# Exploring a nanobody's interface with a bacterial reverse transcriptase

The target is an RNA-directed DNA polymerase from Bacteroidota, or possibly one domain of it.

Target sequence: MIAIVVAARNLSDACKKVVRNKGSAGIDGMATRELKTFIDAHRSKVVHQLISKNYRSQAIKGVEIPKSNGKTRLLGVPTVVDRWFQQAVSQQLVIHFELDFESESYGFRPRKNLQLAVLKSQGYINDGYQDLIERDLKSFFDEVQHYKLLQLIYNKVKCRTTLWLIRKWLRAPIVKNGRFCKRRKGLPQGSPLSPLLSNIMLDQLDKHLKSRGFRFIRYADDFSIYAKSKAAARAIGNEVYLFLKDKLDLPINPSKEWYPQTFYIQGVGL

Starting nanobody: DVQLVESGGGLVQPGGSLRLSCAASESIAGIMFMAWYRQGPGEQRELVAVITRSGHTSYADSVKGRFTISRDNAKNMVYLLMSNLRPEDTAVYYCNRLGREPWGQGTQVTVSS

Predicted structure:
Amino acid sequence: MIAIVVAARNLSDACKKVVRNKGSAGIDGMATRELKTFIDAHRSKVVHQLISKNYRSQAIKGVEIPKSNGKTRLLGVPTVVDRWFQQAVSQQLVIHFELDFESESYGFRPRKNLQLAVLKSQGYINDGYQDLIERDLKSFFDEVQHYKLLQLIYNKVKCRTTLWLIRKWLRAPIVKNGRFCKRRKGLPQGSPLSPLLSNIMLDQLDKHLKSRGFRFIRYADDFSIYAKSKAAARAIGNEVYLFLKDKLDLPINPSKEWYPQTFYIQGVGL
Amino acid sequence: DVQLVESGGGLVQPGGSLRLSCAASESIAGIMFMAWYRQGPGEQRELVAVITRSGHTSYADSVKGRFTISRDNAKNMVYLLMSNLRPEDTAVYYCNRLGREPWGQGTQVTVSS
């Protein structure tokens, strides 16, 4: 896998994507507009470092941004060079996973969007599945166990060099308020690789829900599940809680309560 | 039932901006999908923008890059910031959850050259 990741076409496509996204600089201050000049000067050196497992990822720049709910989100901004290689890995890694992802997952996927998710949700309700369990998994991005994620990747992709590189990015420290903070778990929100890695982990939830015959929609760390009664919705909610806790090792704060939401929509139309 | 009251519409020139507001009667913090719809004269109601509980957004192609949906779960508010308005954006705008009845009265937006 690593050979096709560093192939000239894949690296060129990754560079175009990083430059087009126009993200802010990481801790080294390098702007996206400088990436092409860096590649022209240093490509052979950094590619050799990557293949030989001598590439050193840099720390992630922590940036707090306001959210609509009155809280802040911690954005993790890698250096532009790290983003370039993460994008290159993402482009090849996705080929191994996209066809295996469940159709009920609508986030970070080609030809999927929230409008289609809303239509599917409405379809479930019109089919009589009107008792809903709706939750977000915001703590998911902070709580992802790296060893579980790496095992899921290894099961599809037997490239130890690629896994070594992904592990380096997963473990990169974050700099916030001038302090280096170690990261033993979680995915940095702002890395080009994190959207795909989140779907790889949460596909385990999707497969569980699918195997149980449940009607559901997931968009990244948001999900809703559709049942035919309040009793079924409560039972499903309890089962999903235990799955997240026991199988995915996602701790639930005891002060955060899981309540199934039940409501009816009659005569639903768009 | 959550009641949703739309406001902020009006008459605006092409290229102008408006900010629509949606006040909810109950907490929206637990609701996965909040959305703006619009209905032009003689047209079907169409989904314009959607936002998830954690802030993921998506837009109809006709408004992408011009409209911004946001939600303030603490204030039970949903917003639609509309920029670079066109005559085609003339419609009654509705705030809604999954197409659930009843619809609010909506807020009229008129873009007139």

The site on the target spans a helix around Leu114 to Ile125, strands carrying Glu134, Asp136, Asp222 and Phe263, and neighbouring loops. Numbering is sequential along each chain, not an antibody scheme.

All structures and binding effects here are predicted, and none is an experimental result. Each step makes substitutions in the baseline, the best nanobody so far.

## 1. His56→Tyr and Arg100→Gly

Problem: In CDR2, His56 rests against target Tyr219 and Ala220 and hydrogen-bonds to Asp221. In CDR3, Arg100 lies on target Phe263 and Ile265. What happens when one grows and the other shrinks?

Solution: Computed binding goes up, and both substitutions enter the baseline. Tyr56 keeps histidine's contacts and adds target Phe108, while Gly100 only grazes Ile265. The larger ring may fill its aromatic surroundings better, though either substitution could explain the gain.

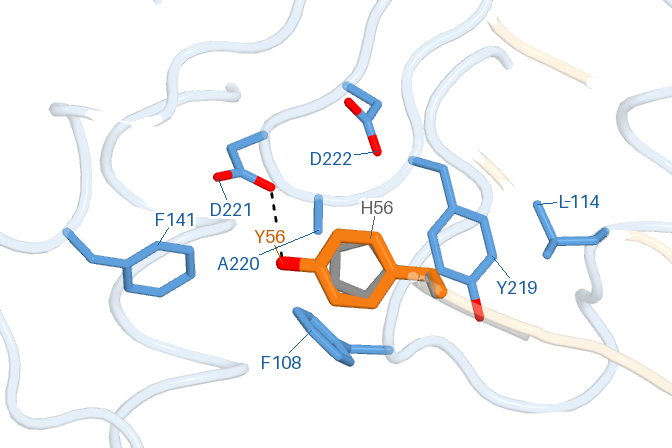
His56→Tyr near Phe108, Tyr219 and Asp221, with the old side chain gray, the new one orange and target residues blue. Throughout, dashed lines are the polar contacts of just the one model drawn; the text goes by what most predictions agree on, which may be fewer bonds.

## 2. Gly99→Pro

Problem: Gly99 in CDR3 only brushes target Gln122. How does a rigid ring fare here?

Solution: The predicted effect is positive, so Pro99 stays. It packs against target Val118 and Gln122, although binder Leu98 loses its backbone hydrogen bond to Gln122. Proline probably contributes nonpolar surface and steadies the loop.

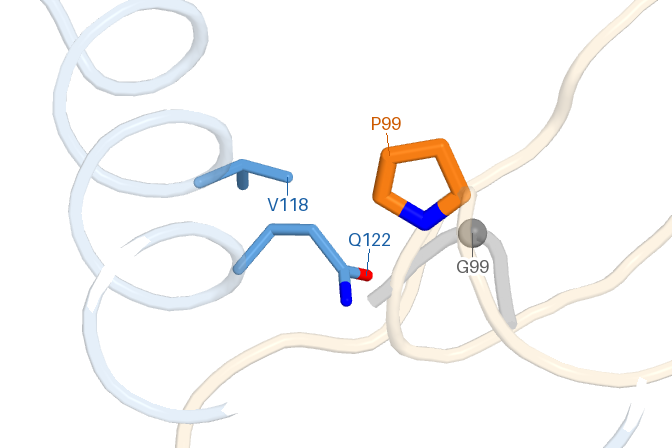
Gly99→Pro beside target Val118 and Gln122.

## 3. Gly30→Arg, Met32→Phe, Arg53→Glu and Ser54→Val

Problem: In CDR1, Gly30 skims target Glu134 and Gln261, while Met32 nestles against Glu134, Asp222, Phe223 and Ser224. In CDR2, Arg53 forms a salt bridge with target Asp136, and Ser54 hydrogen-bonds to Asp222. What if all four change?

Solution: Computed binding goes down sharply, with no reliable pose, and the baseline stands. Crowding at position 32, a glutamate facing acidic residues or the missing serine hydroxyl could each contribute.

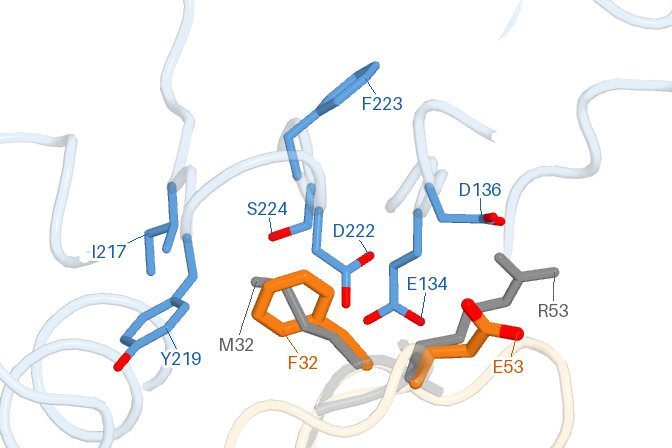
Met32→Phe and Arg53→Glu near target Glu134, Asp136 and Asp222.

## 4. Met32→Arg, Ser54→His, Ser58→Ile and Glu101→Asn

Problem: Met32 and Ser54 both meet target Asp222. Ser58, in CDR2, touches target Leu114 and hydrogen-bonds to Gln115, while Glu101, in CDR3, grazes Tyr264 and Gln266. How does this set compare?

Solution: The predicted effect is strongly negative, and the set is dropped. No dependable pose emerges, so the cause is uncertain, but arginine may fit poorly in methionine's place.

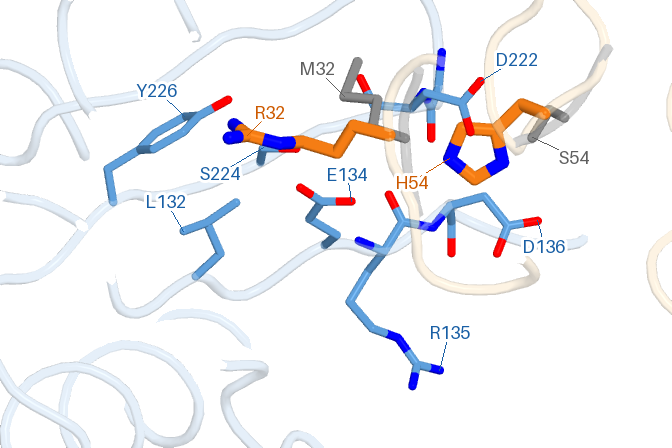
Met32→Arg and Ser54→His, overlaid on the baseline pose, near target Glu134, Asp222 and Ser224.

## 5. Val50→Ile and Thr52→Arg

Problem: Both CDR2 residues lean on target Leu114, and Thr52 hydrogen-bonds to Asp222. What do larger side chains do?

Solution: Computed binding goes down steeply, leaving no trustworthy pose, and neither is kept. Arginine complements aspartate in charge but may be too long for this spot.

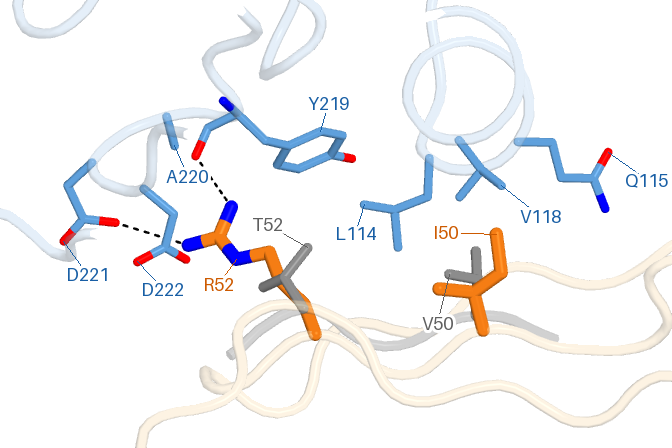
Val50→Ile and Thr52→Arg near target Leu114, Val118 and Asp222.

## 6. Ile31→Leu, Thr57→Pro, Arg97→Asp and Pro99→Val

Problem: Ile31 (CDR1) and Thr57 (CDR2) lightly touch target Glu134 and Leu114, respectively. In CDR3, Arg97 lies on target Phe263, and Pro99 on Val118 and Gln122. What follows from altering all three loops?

Solution: A large negative predicted effect rules this variant out. Leu31 and Val99 reach target Phe263, and Pro57 stays peripheral. Asp97 has no stable contact, and binder Arg53 loses its salt bridge. Disturbed CDR3 packing is one plausible cause.

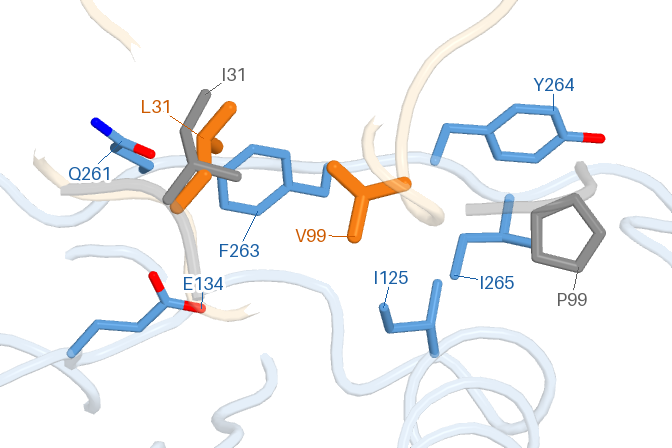
Pro99→Val and Ile31→Leu near target Ile125, Glu134 and Phe263, with the baseline overlaid on the new pose.

## 7. Gly30→Tyr and Thr52→Tyr

Problem: Gly30 hardly meets the target, whereas Thr52 engages its Leu114 and Asp222. What do two tyrosines change?

Solution: Computed binding goes down heavily, without a credible pose, and the baseline remains. As in step 5, bulk at position 52 is a suspect, though never tested alone.

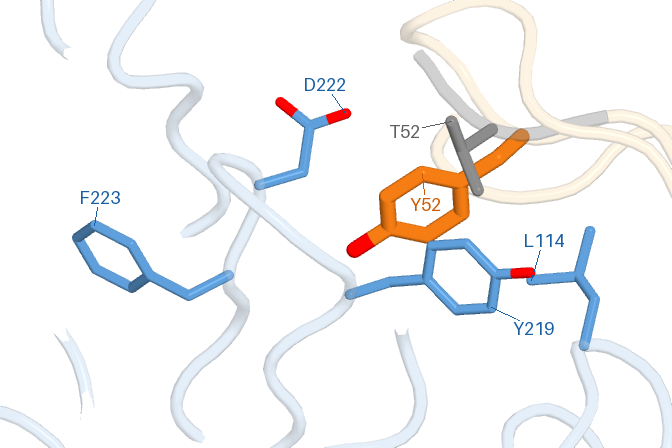
Thr52→Tyr among target Leu114, Tyr219, Asp222 and Phe223.

## 8. Arg53→Ser

Problem: Arg53 pairs with target Asp136 but also sits near the positive Lys138. How does a small, neutral residue compare?

Solution: Computed binding is essentially unchanged, and Arg53 stays. Ser53 hydrogen-bonds to target Asp222. That bond and reduced repulsion may offset the lost salt bridge.

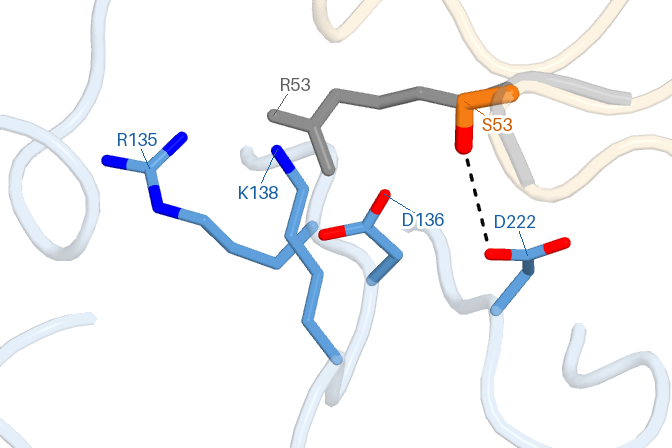
Arg53→Ser near target Asp136, Lys138 and Asp222.

## 9. Arg53→Ser and Glu101→Asp

Problem: Arg53 bridges to target Asp136, and Glu101 skims Tyr264 and Gln266. What if serine comes with a shorter acid?

Solution: The predicted effect is neutral, so neither is adopted. Ser53 again bonds to target Asp222, while Asp101 brushes Gln122 and Tyr264, probably too lightly to matter.

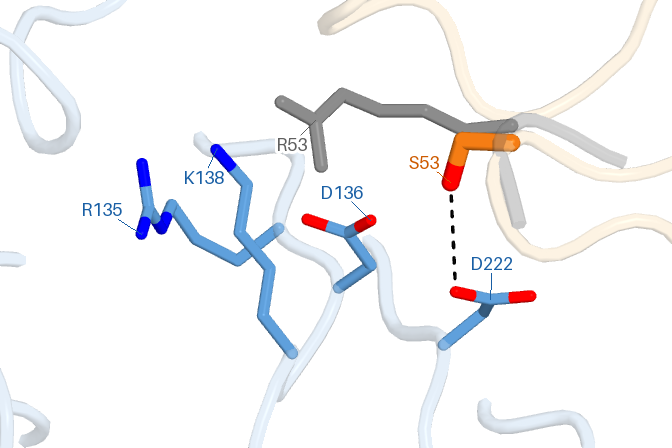
Arg53→Ser beside target Arg135, Asp136, Lys138 and Asp222.

## 10. Phe33→Pro

Problem: Phe33 in CDR1 covers Leu114, Ala117, Val118 and Ser121 on the target helix. What does proline do there?

Solution: Computed binding goes down sharply, and Phe33 is retained. Pro33 scarcely reaches target Val118, suggesting that this largely nonpolar patch needs a broad side chain. Proline may also distort the backbone.

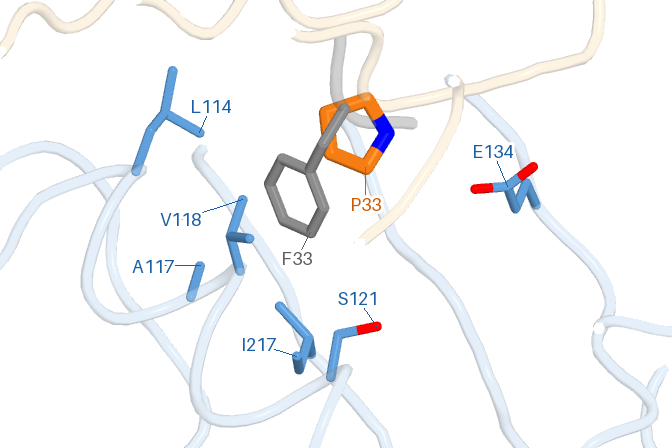
Phe33→Pro facing target Leu114, Ala117, Val118 and Ser121.

## 11. Arg97→Leu

Problem: Arg97 rests on target Phe263. How does a purely hydrophobic partner compare?

Solution: The predicted effect is strongly negative, so arginine stays. Leu97 makes only glancing contact with Phe263, and new contacts from binder Arg53 do not compensate. Arginine's reach and flat, positive tip probably suit the aromatic ring, consistent with step 6.

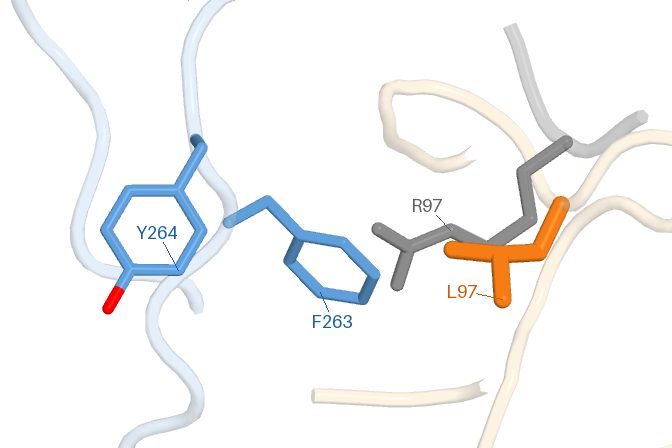
Arg97→Leu beside target Phe263 and Tyr264.

## 12. Gly100→Leu and Pro102→His

Problem: In CDR3, Gly100's backbone hydrogen-bonds to target Gln122, and Pro102 grazes Gln266. What does extra bulk bring?

Solution: Computed binding goes down substantially, and both are discarded. Leu100 keeps the bond and adds target Val268, while His102 packs against Gln266. These contacts do not explain the loss. Glycine and proline may be shaping the loop.

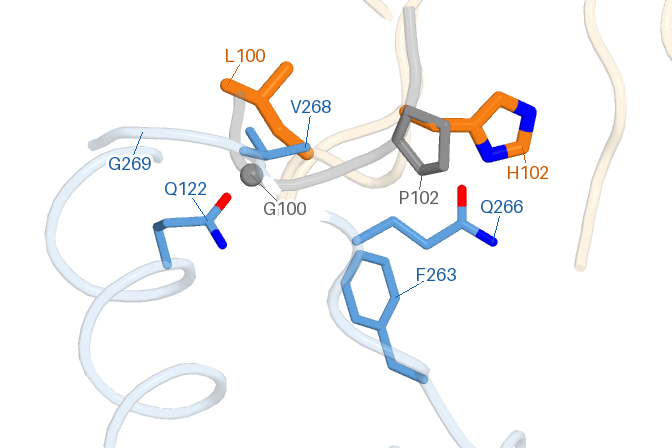
Gly100→Leu and Pro102→His near target Gln122, Gln266 and Val268, with the baseline overlaid on the new pose.

## 13. Tyr56→Phe, Ser58→His, Leu98→Val and Pro102→Lys

Problem: Tyr56 and Ser58 hydrogen-bond to target Asp221 and Gln115, respectively. Leu98 contacts target Gln122 and Phe263, and Pro102 skims Gln266. How does the interface respond?

Solution: The predicted effect is markedly negative, and the baseline holds. The pose shifts, Phe56 cannot bond to target Asp221, and binder Tyr59 loses its backbone bond to Gln115. His58 still bonds to Gln115, Val98 moves to target Val118, and Lys102 finds no lasting partner. The lost bonds may matter, but no substitution is isolated.

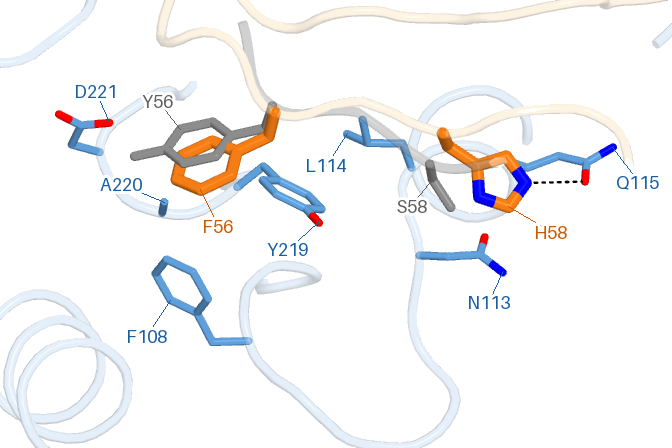
Tyr56→Phe and Ser58→His near target Phe108, Gln115 and Asp221.

## 14. Met32→Tyr

Problem: Met32 sits against target Glu134, Asp222, Phe223 and Ser224, with a backbone hydrogen bond to Glu134. What does a ring do here?

Solution: Computed binding goes down, so Met32 remains. Tyr32 adds target Ile217 and a hydrogen bond to Asp222's backbone, but the bond to Glu134 disappears. Flexible methionine may simply fit better, in keeping with steps 3 and 4.

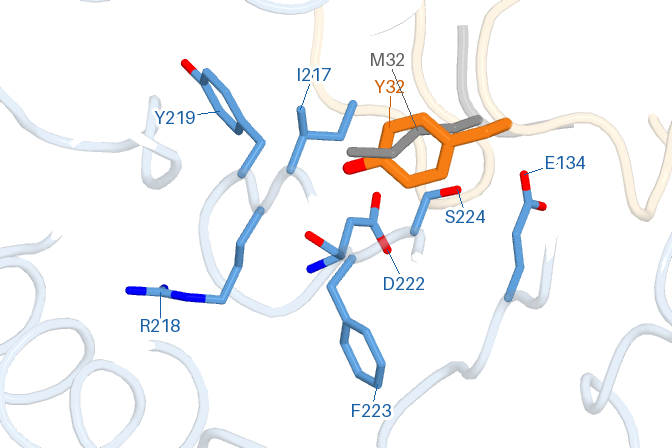
Met32→Tyr among target Glu134, Ile217, Asp222 and Ser224.

## 15. Ile31→Thr, Arg53→Met, Ser58→Asp and Leu98→Asn

Problem: Ile31 grazes target Glu134, and Arg53 pairs with Asp136 near Lys138. Ser58 meets target Leu114 and Gln115, and Leu98 meets Gln122 and Phe263. What does redistributing polarity do?

Solution: Computed binding goes up, and all four join the baseline. Thr31 remains peripheral. Met53 lies along target Glu134, Arg135 and Asp136 without repelling Lys138. Asp58 hydrogen-bonds to target Leu114's backbone, near the helix start, where negative charge is often favorable. Asn98 bonds to target Ser121 and touches Ile125 and Phe263. Any of these could contribute.

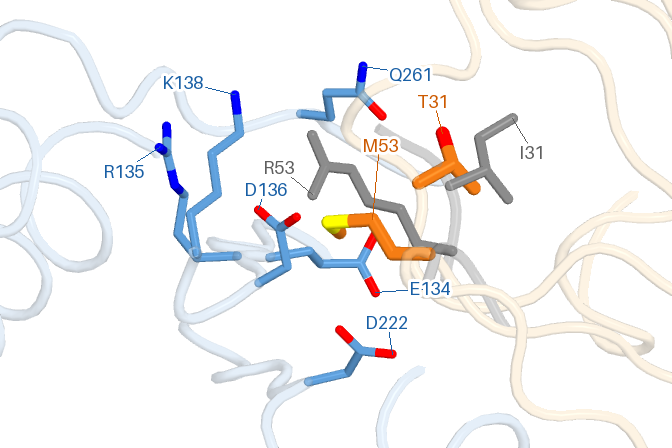
Arg53→Met and Ile31→Thr near target Glu134, Asp136, Lys138 and Gln261.

## 16. Ser54→Gln

Problem: Ser54 hydrogen-bonds to target Asp222 through both backbone and side chain. What does a longer polar residue change?

Solution: Computed binding holds about level, and Ser54 stays. Gln54 keeps the backbone bond and adds bonds to target Lys67 and Asp221. Losing the side-chain bond to Asp222 and ordering a flexible residue may cancel those gains.

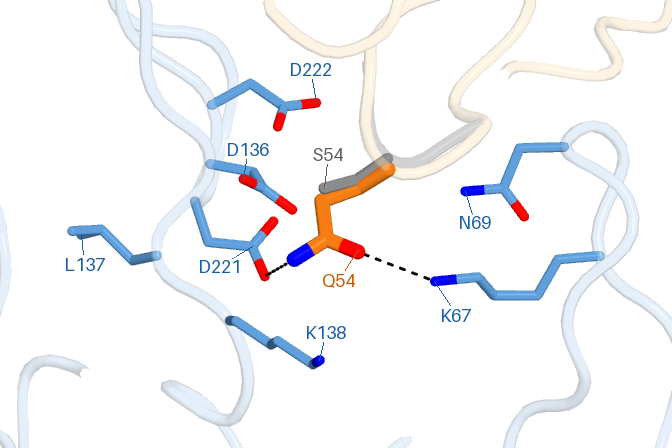
Ser54→Gln near target Lys67, Asp221 and Asp222.

## What this target wants

The best design comes from step 15, with predicted binding far above the start. It carries Ile31→Thr, Arg53→Met, His56→Tyr, Ser58→Asp, Leu98→Asn, Gly99→Pro and Arg100→Gly.

Final nanobody: DVQLVESGGGLVQPGGSLRLSCAASESIAGTMFMAWYRQGPGEQRELVAVITMSGYTDYADSVKGRFTISRDNAKNMVYLLMSNLRPEDTAVYYCNRNPGEPWGQGTQVTVSS

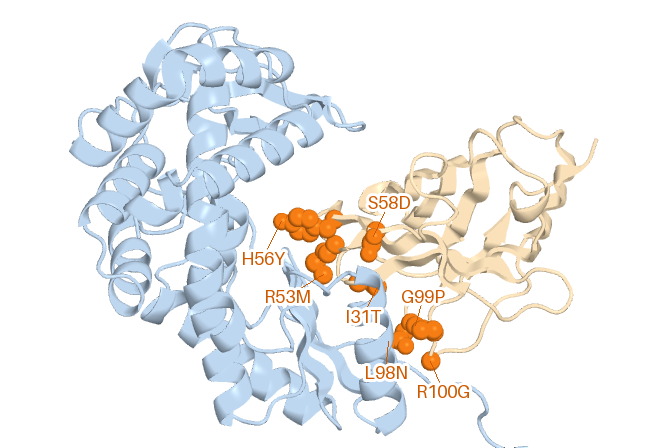
The final complex, with the target pale blue, the binder pale orange and substituted side chains as orange spheres.

The predictions favor a binder with broad hydrophobic Phe33 and rigid Pro99 on the target helix, flexible Met32 against the strands, and long, positive Arg97 on target Phe263. Single substitutions support each of these.

Less direct evidence favors small, polar Thr52 at target Asp222, aromatic Tyr56 bonding to target Asp221, and Asp58 and Asn98 bonding to the helix. Binder positions 53 and 54 allow some variety, and the salt bridge to target Asp136 appears dispensable.

The predictions disfavor rings at binder position 32, proline at 33, shorter residues at 97, and probably bulk at 52 or at 100 and 102 together. Extra contacts alone do not reliably raise computed binding.